Student: The target is general odorant-binding protein 83a-like from Chalcidoidea, possibly just one domain, and the binder is an antibody Fv.

Target: MDIDGLKNMVKPMSKSCKSKTGVSDELVQGTHNGEFPRDRKLMCYFKCISVLLKIMNKQGEVNTKTVENQINILANDEVAPRLKEVAKLCYETVERNEDACEYALDLAYCTFTKDSSVYFLP

Starting design: VH: EVQLVQSGAEVKKPGESLKISCKGSGYKLKKIHIGWVRQMPGKGLEWMGIINIFDSDTRYSPSFQGQVTISADKSISTAYLQWSSLKASDTAMYYCARVYRRYRRLTFWGQGTLVTVSS VL: DIVMTQSPDSLAVSLGERATINCKSSQSLFSPKYRQDALAWYQQKPGQPPKLLIYWNSTRRSGVPDRFSGSGSGTDFTLTISSLQAEDVAVYYCQQILSLTLTFGQGTKVEIK

Computed backbone of the complex, before any changes:
Amino acid sequence: MDIDGLKNMVKPMSKSCKSKTGVSDELVQGTHNGEFPRDRKLMCYFKCISVLLKIMNKQGEVNTKTVENQINILANDEVAPRLKEVAKLCYETVERNEDACEYALDLAYCTFTKDSSVYFLP
Amino acid sequence: EVQLVQSGAEVKKPGESLKISCKGSGYKLKKIHIGWVRQMPGKGLEWMGIINIFDSDTRYSPSFQGQVTISADKSISTAYLQWSSLKASDTAMYYCARVYRRYRRLTFWGQGTLVTVSS
Amino acid sequence: DIVMTQSPDSLAVSLGERATINCKSSQSLFSPKYRQDALAWYQQKPGQPPKLLIYWNSTRRSGVPDRFSGSGSGTDFTLTISSLQAEDVAVYYCQQILSLTLTFGQGTKVEIK
Repeated sequence: MDIDGLKNMVKPMSKSCKSKTGVSDELVQGTHNGEFPRDRKLMCYFKCISVLLKIMNKQGEVNTKTVENQINILANDEVAPRLKEVAKLCYETVERNEDACEYALDLAYCTFTKDSSVYFLP
Repeated sequence: EVQLVQSGAEVKKPGESLKISCKGSGYKLKKIHIGWVRQMPGKGLEWMGIINIFDSDTRYSPSFQGQVTISADKSISTAYLQWSSLKASDTAMYYCARVYRRYRRLTFWGQGTLVTVSS
Repeated sequence: DIVMTQSPDSLAVSLGERATINCKSSQSLFSPKYRQDALAWYQQKPGQPPKLLIYWNSTRRSGVPDRFSGSGSGTDFTLTISSLQAEDVAVYYCQQILSLTLTFGQGTKVEIK
């Protein structure tokens, strides 16, 4: 899938995670403008999506081989190398955090700041 | 889980040197920062400084700049706090803590090292 | 440096009653980047290291009982223990996490009346 395909695939996950966490649409849409506040609902929204995408387990652990495999399954040959590069960089630079919700938001923020063109979360 | 184990209590005389340690365990410790906090007897908490274990990037609180040395050995996941010449006023409990550098909150604490400096 | 001032210095409260600890900062702790007040609360029981209770003003750390809550904004903050338990006897510290030079309040000792 290209980036538009990935965005479409994530839409039902986003709807489910908004319902589960209670995060507002305003907060989620603000992330596309680089606004990642320490709102508990927003942080856990990113954890919810990360777990559904199988890039994070429920304990907040990230396995880099699993993430690479998910990217290879989901992304086409044009998008996959960019996603892998950003994922590796962000895994290495973002500090591991015991708060899985905050860690998920920090990983999403890193993805956005390093290459917003591959930020496919709604 | 991050665990921080500090070296044992020390009884010293003024003018002596001392190096105390904070050893971390946990799979991800090589990507963490360690901070040092002083607590003088019956007093509150005082921030001393922080070190990145892996590149030894160190920042001191202004009150402690030039008074102590903070260092690390990444091969054994250990941070150090060192005095070249102890004073009686250095008598305190010294804690190390895991610091999220961006957010600066102290998430995991060592058990403390009591340093007593007396004639 | 950001000066953190707690009140009262000590507090005696009956079991099951509400304990309220105030913390004032010399300047606003609001972080525009994170849209949150950069404040943490710690509990230190006798003979133990401090433990992080609350960060970002109102977020309880995992495992902290819900009787602990943080509130306030800007320069004025409050830690509330809604129903004091025997194990809550401790010294409580606020800490600003906005500045690179971290600072703590002087502490508030909570005792059973």

How does it sit?

Tutor: Every structure and binding effect here is computed, not measured. Numbering runs sequentially along each chain, with HC for heavy and LC for light. HC CDR3 lies along the target's acidic stretch from Glu95 to Asp106. LC CDR1 meets target Glu35, Pro37 and Arg38, while LC CDR2 reaches Arg38, Arg40, Glu98 and Glu102. This design is our initial reference.

Student: What do HC Y100H and R102Q do in CDR3?

Tutor: Predicted affinity rises, and this candidate becomes the reference. HC Tyr100 hydrogen-bonds to target Asn97 and the Glu98 backbone; the smaller histidine gives up those bonds and packs against Glu95 and Asn97. HC residue 102 only grazes the target either way. The contacts don't explain the gain, and neither change can claim it alone.

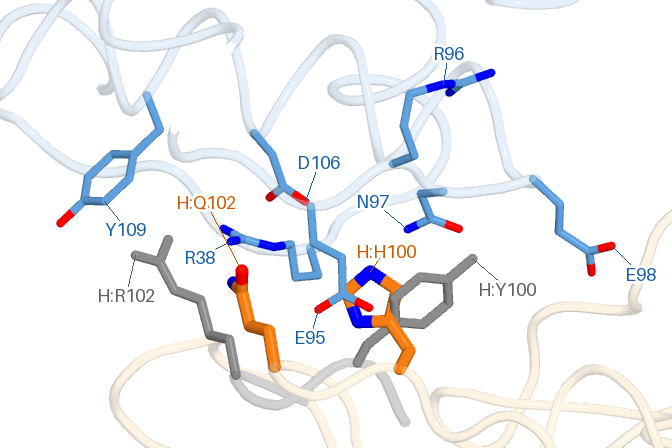
HC Y100H and R102Q near target Glu95, Asn97 and Glu98, with old side chains gray, new ones orange and target residues blue. Here and below, any dashes link polar atoms that lie close in one sampled model; some don't hold up in repeat predictions, and the text doesn't count them.

Student: And LC Y34F, R35Q and Y55H?

Tutor: The trio is computed to be unfavorable. In CDR1, LC Phe34 still rests on target Arg38 but lacks the backbone hydrogen bond, and LC Gln35 loses arginine's contacts with Glu35 and Pro37. In the framework, LC His55 keeps tyrosine's hydrogen bond to target Asp99. A looser CDR1 may be the cost.

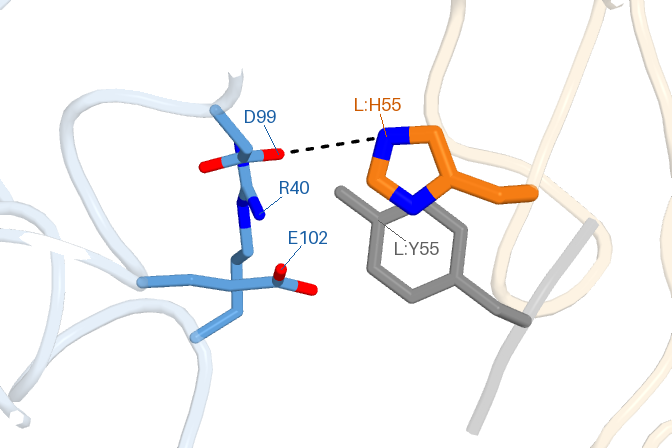
LC Y55H with target Arg40, Asp99 and Glu102.

Student: What about HC R105Y with LC R61K?

Tutor: They are predicted to be severely damaging. In the reference, HC Arg105 forms a salt bridge with target Glu102, and LC Arg61 with Glu98. Tyrosine drops one charge and lysine reshapes the other, but the candidate cannot be placed reliably, so its contacts are unknown.

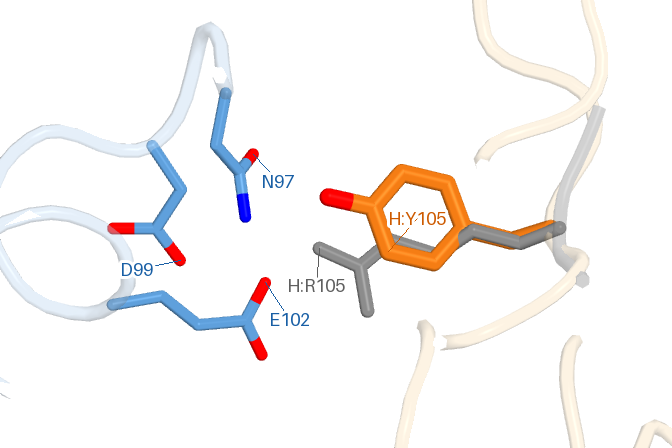
HC R105Y laid onto the reference pose, near target Asn97, Asp99 and Glu102.

Student: How do LC R35K and A38S fare?

Tutor: This pair is predicted to be beneficial and is carried forward. LC Lys35 stays against target Pro37 without arginine's salt bridge to Glu35, so that bridge seems dispensable. LC residue 38 makes no lasting contact as alanine or serine. The source of the gain is unclear.

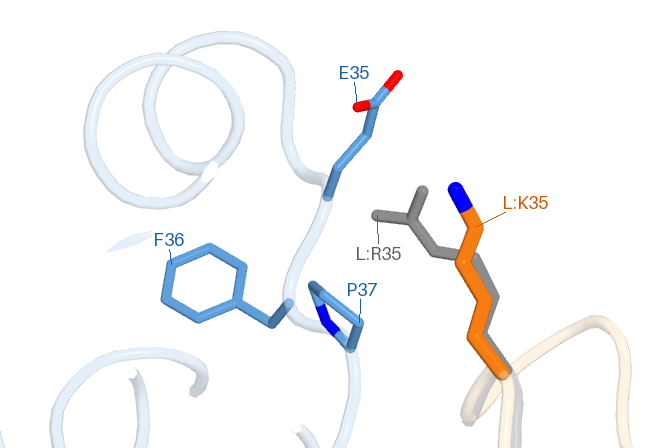
LC R35K beside target Glu35, Phe36 and Pro37.

Student: Suppose we make LC Y34H and I97M.

Tutor: The result is predicted to be neutral, so the reference stands. LC His34 reproduces tyrosine's packing and backbone bond with target Arg38, suggesting either ring serves. LC residue 97, in CDR3, has no stable contact before or after.

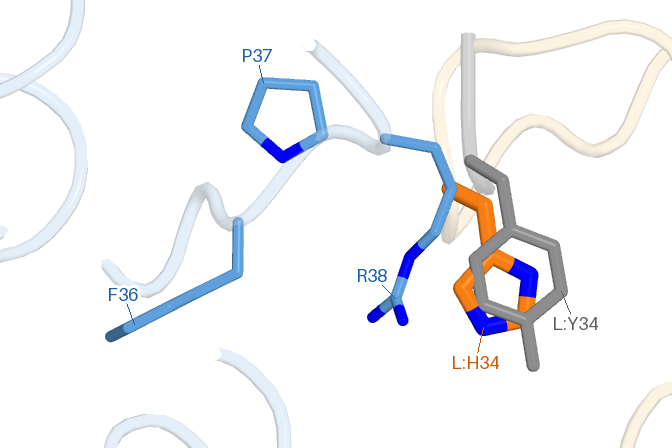
LC Y34H beside target Phe36, Pro37 and Arg38.

Student: What happens with LC Q36D and R61S?

Tutor: Predicted affinity falls sharply. LC Gln36 normally packs against target Arg38 and hydrogen-bonds to its backbone, which aspartate, shorter and without an amide donor, is ill suited to do. Serine cannot replace LC Arg61's salt bridge to target Glu98. Either could matter, but no trustworthy pose emerges to check.

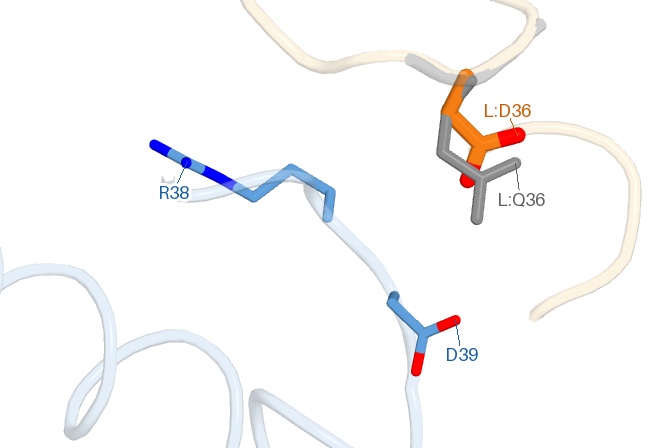
LC Q36D laid onto the reference pose, near target Arg38 and Asp39.

Student: And LC Y34H and I97M together with T59I?

Tutor: That combination is predicted to be advantageous, and all three enter the reference. LC His34 keeps its hold on target Arg38, and LC Met97 still has no steady contact. Since those two were neutral together, the gain points to T59I, at least in their company. Threonine and isoleucine both pack against target Arg40, but the more hydrophobic isoleucine may better suit its aliphatic stem. HC Leu29 also gains contact with target Arg96.

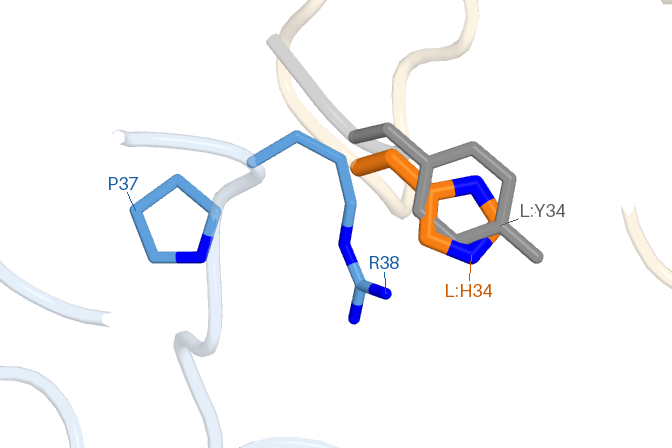
LC Y34H with target Pro37 and Arg38.

Student: What of HC Y103N and R105F with LC Q36W?

Tutor: They are computed to be highly unfavorable. HC Tyr103's hydrogen bonds to target Arg38 and Asp106 disappear, as do HC Arg105's links to Asn97 and Glu102. The antibody sits differently, with LC Trp36 leaving target Arg38 for Thr93, Cys110, Thr113 and Lys114. Removing so many polar anchors probably unseats it.

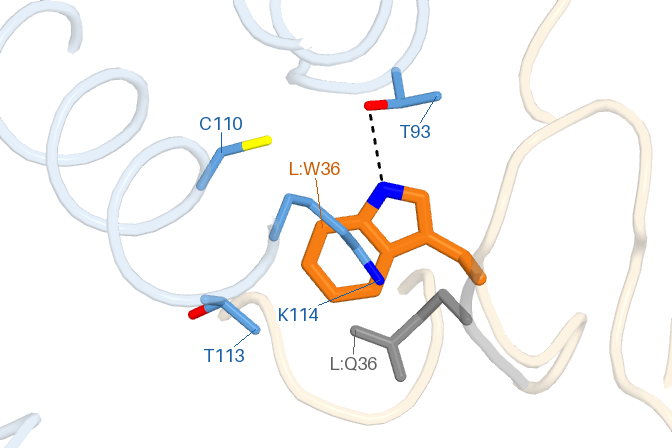
LC Q36W with the old binder laid onto the new pose, near target Thr93, Cys110, Thr113 and Lys114.

Student: How about HC H100K and Y103R?

Tutor: Predicted affinity falls a long way. HC Lys100 retains histidine's packing and adds a bond to the target Arg96 backbone. HC Arg103 forms salt bridges with target Glu102 and Asp106, but brings positive charge close to Arg38. Neutral tyrosine can hydrogen-bond to both acid and base, which may suit this mixed patch better.

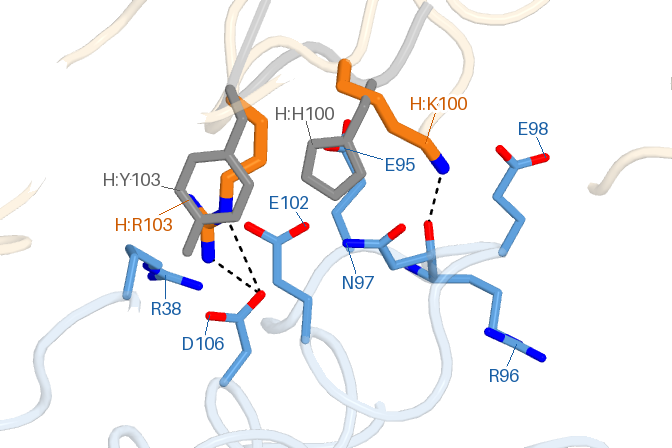
HC Y103R and H100K among target Arg38, Glu95, Arg96, Asn97, Glu102 and Asp106.

Student: What do LC K35V and I59Y do?

Tutor: They are predicted to be deleterious. LC Val35 touches target Pro37 as lysine does. LC Tyr59 goes beyond isoleucine's contact with target Arg40, bonding to the Arg38 and Arg40 backbones and reaching Met43. Meanwhile LC Lys33 loses target Tyr109, so the larger ring may shift the fit, though valine could also be responsible.

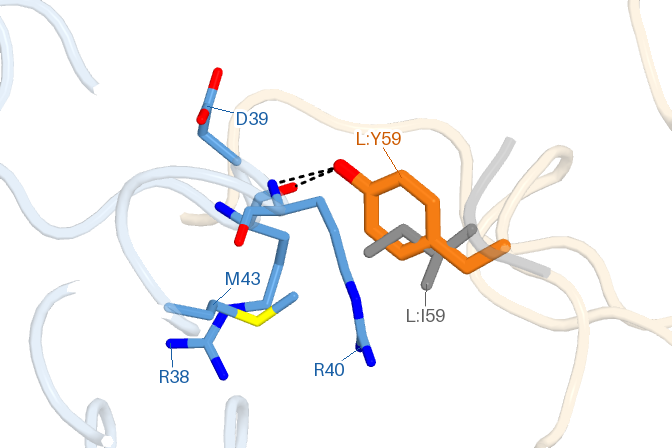
LC I59Y with target Arg38, Asp39, Arg40 and Met43.

Student: And HC L29M and H100Y with LC W56Y?

Tutor: This candidate is predicted to be very damaging. HC Met29, in CDR1, loses leucine's contact with target Arg96. HC Tyr100 regains its bond to the target Glu98 backbone. LC Tyr56 stays against target Arg38 but lacks tryptophan's hydrogen bond to Glu102. The losses plausibly outweigh the restored bond.

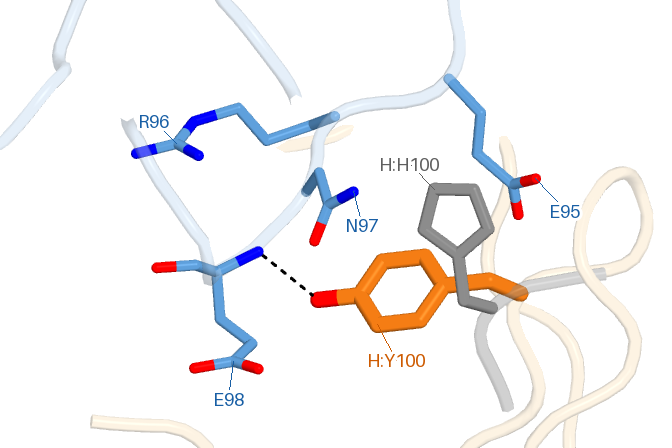
HC H100Y along target Glu95, Arg96, Asn97 and Glu98.

Student: What about HC F108Y with LC H34N and W56H?

Tutor: Predicted affinity falls. HC Tyr108 trades phenylalanine's packing on target Glu98 for a hydrogen bond. LC Asn34 still touches target Arg38 but loses the backbone bond. LC His56 keeps the bond to target Glu102 but not the packing on Arg38. Perhaps only tryptophan spans both.

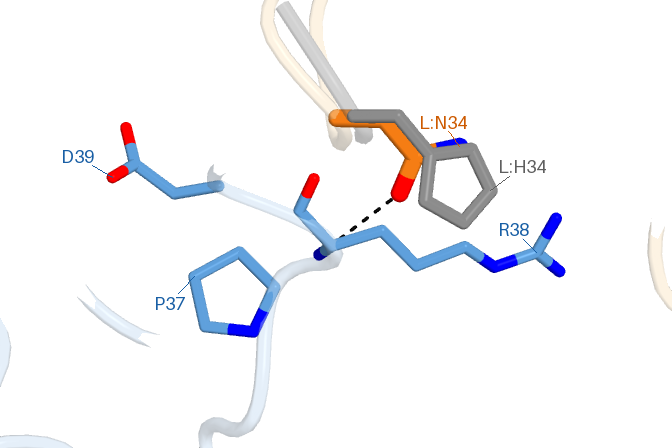
LC H34N with the old binder laid onto the new pose, near target Pro37, Arg38 and Asp39.

Student: Suppose HC Y103R is paired with LC Y55L.

Tutor: That is computed to be strongly unfavorable. HC Arg103 again gains salt bridges while approaching target Arg38, where repulsion is plausible. LC Leu55 cannot make tyrosine's hydrogen bond to target Asp99, loses the packing too, and merely brushes Glu102.

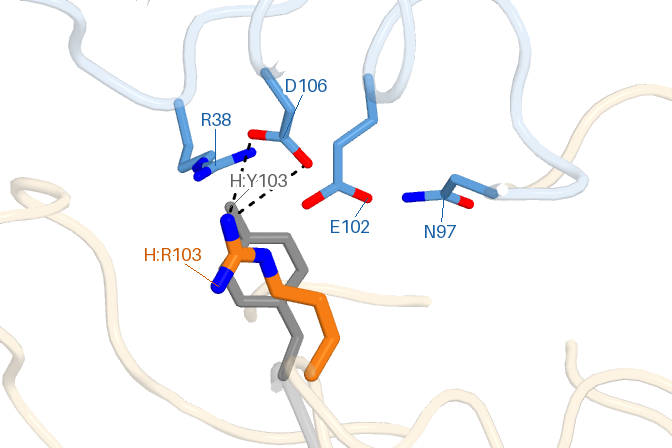
HC Y103R among target Arg38, Asn97, Glu102 and Asp106.

Student: And LC K35E with Y55L?

Tutor: They are predicted to be highly deleterious. LC Glu35 keeps the contact with target Pro37, though its negative charge may sit badly near the target's own Glu35. LC Leu55 again loses target Asp99, making it a recurring suspect, although it is never tried alone.

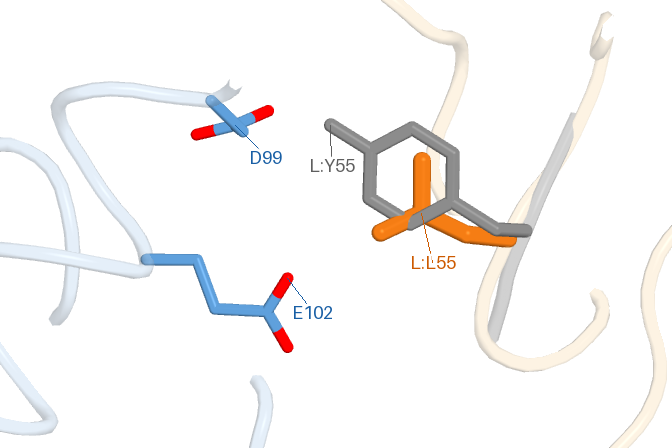
LC Y55L near target Asp99 and Glu102.

Student: How do LC H34F and I59N fare?

Tutor: The pair is predicted to be damaging. LC Phe34 preserves both of histidine's contacts with target Arg38, whereas polar LC Asn59 only skims Arg40 and Met43. Losing isoleucine's packing is a likely contributor, though several contacts elsewhere also shift.

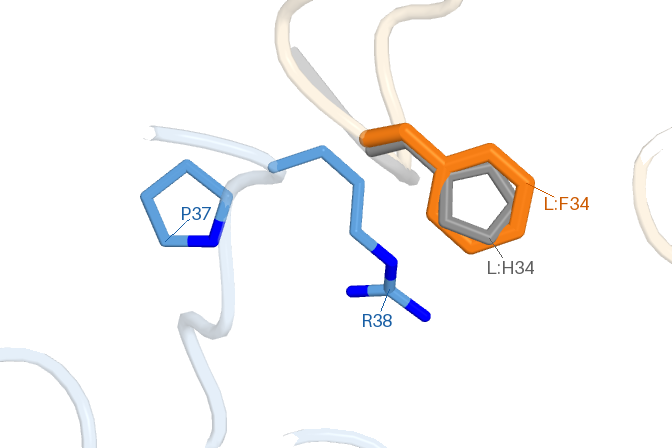
LC H34F beside target Pro37 and Arg38.

Student: Which design comes out best overall?

Tutor: The reference carrying HC Y100H and R102Q with LC Y34H, R35K, A38S, T59I and I97M. Its predicted binding is far better than the starting design's, and its interface is modelled with confidence.

Final design: VH: EVQLVQSGAEVKKPGESLKISCKGSGYKLKKIHIGWVRQMPGKGLEWMGIINIFDSDTRYSPSFQGQVTISADKSISTAYLQWSSLKASDTAMYYCARVHRQYRRLTFWGQGTLVTVSS VL: DIVMTQSPDSLAVSLGERATINCKSSQSLFSPKHKQDSLAWYQQKPGQPPKLLIYWNSIRRSGVPDRFSGSGSGTDFTLTISSLQAEDVAVYYCQQMLSLTLTFGQGTKVEIK

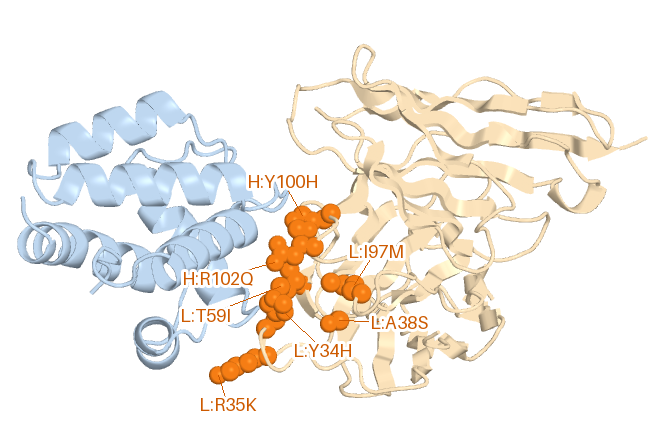
The whole final complex, with the target pale blue, the binder pale orange and side chains that differ from the start as orange spheres.

Student: So what does this target want from a binder?

Tutor: The predictions favor holding target Arg38 and the neighboring acids together. Around Arg38, that means a ring such as histidine or tyrosine at LC 34, glutamine at LC 36, and tryptophan at LC 56, which also reaches target Glu102. Tyrosine at HC 103 links target Arg38 to Asp106. Arginines at HC 105 and LC 61 suit target Glu102 and Glu98, while LC Tyr55 supplies a hydrogen bond to Asp99. Histidine at HC 100, lysine at LC 35 and isoleucine at LC 59 provide packing against target Asn97, Pro37 and Arg40, respectively.

The predictions argue against positive charge at HC 103, leucine at LC 55, acids at LC 35 or 36, and giving up those two arginines, though all of these lessons come from combined changes. Extra hydrogen bonds or salt bridges do not by themselves ensure higher predicted affinity.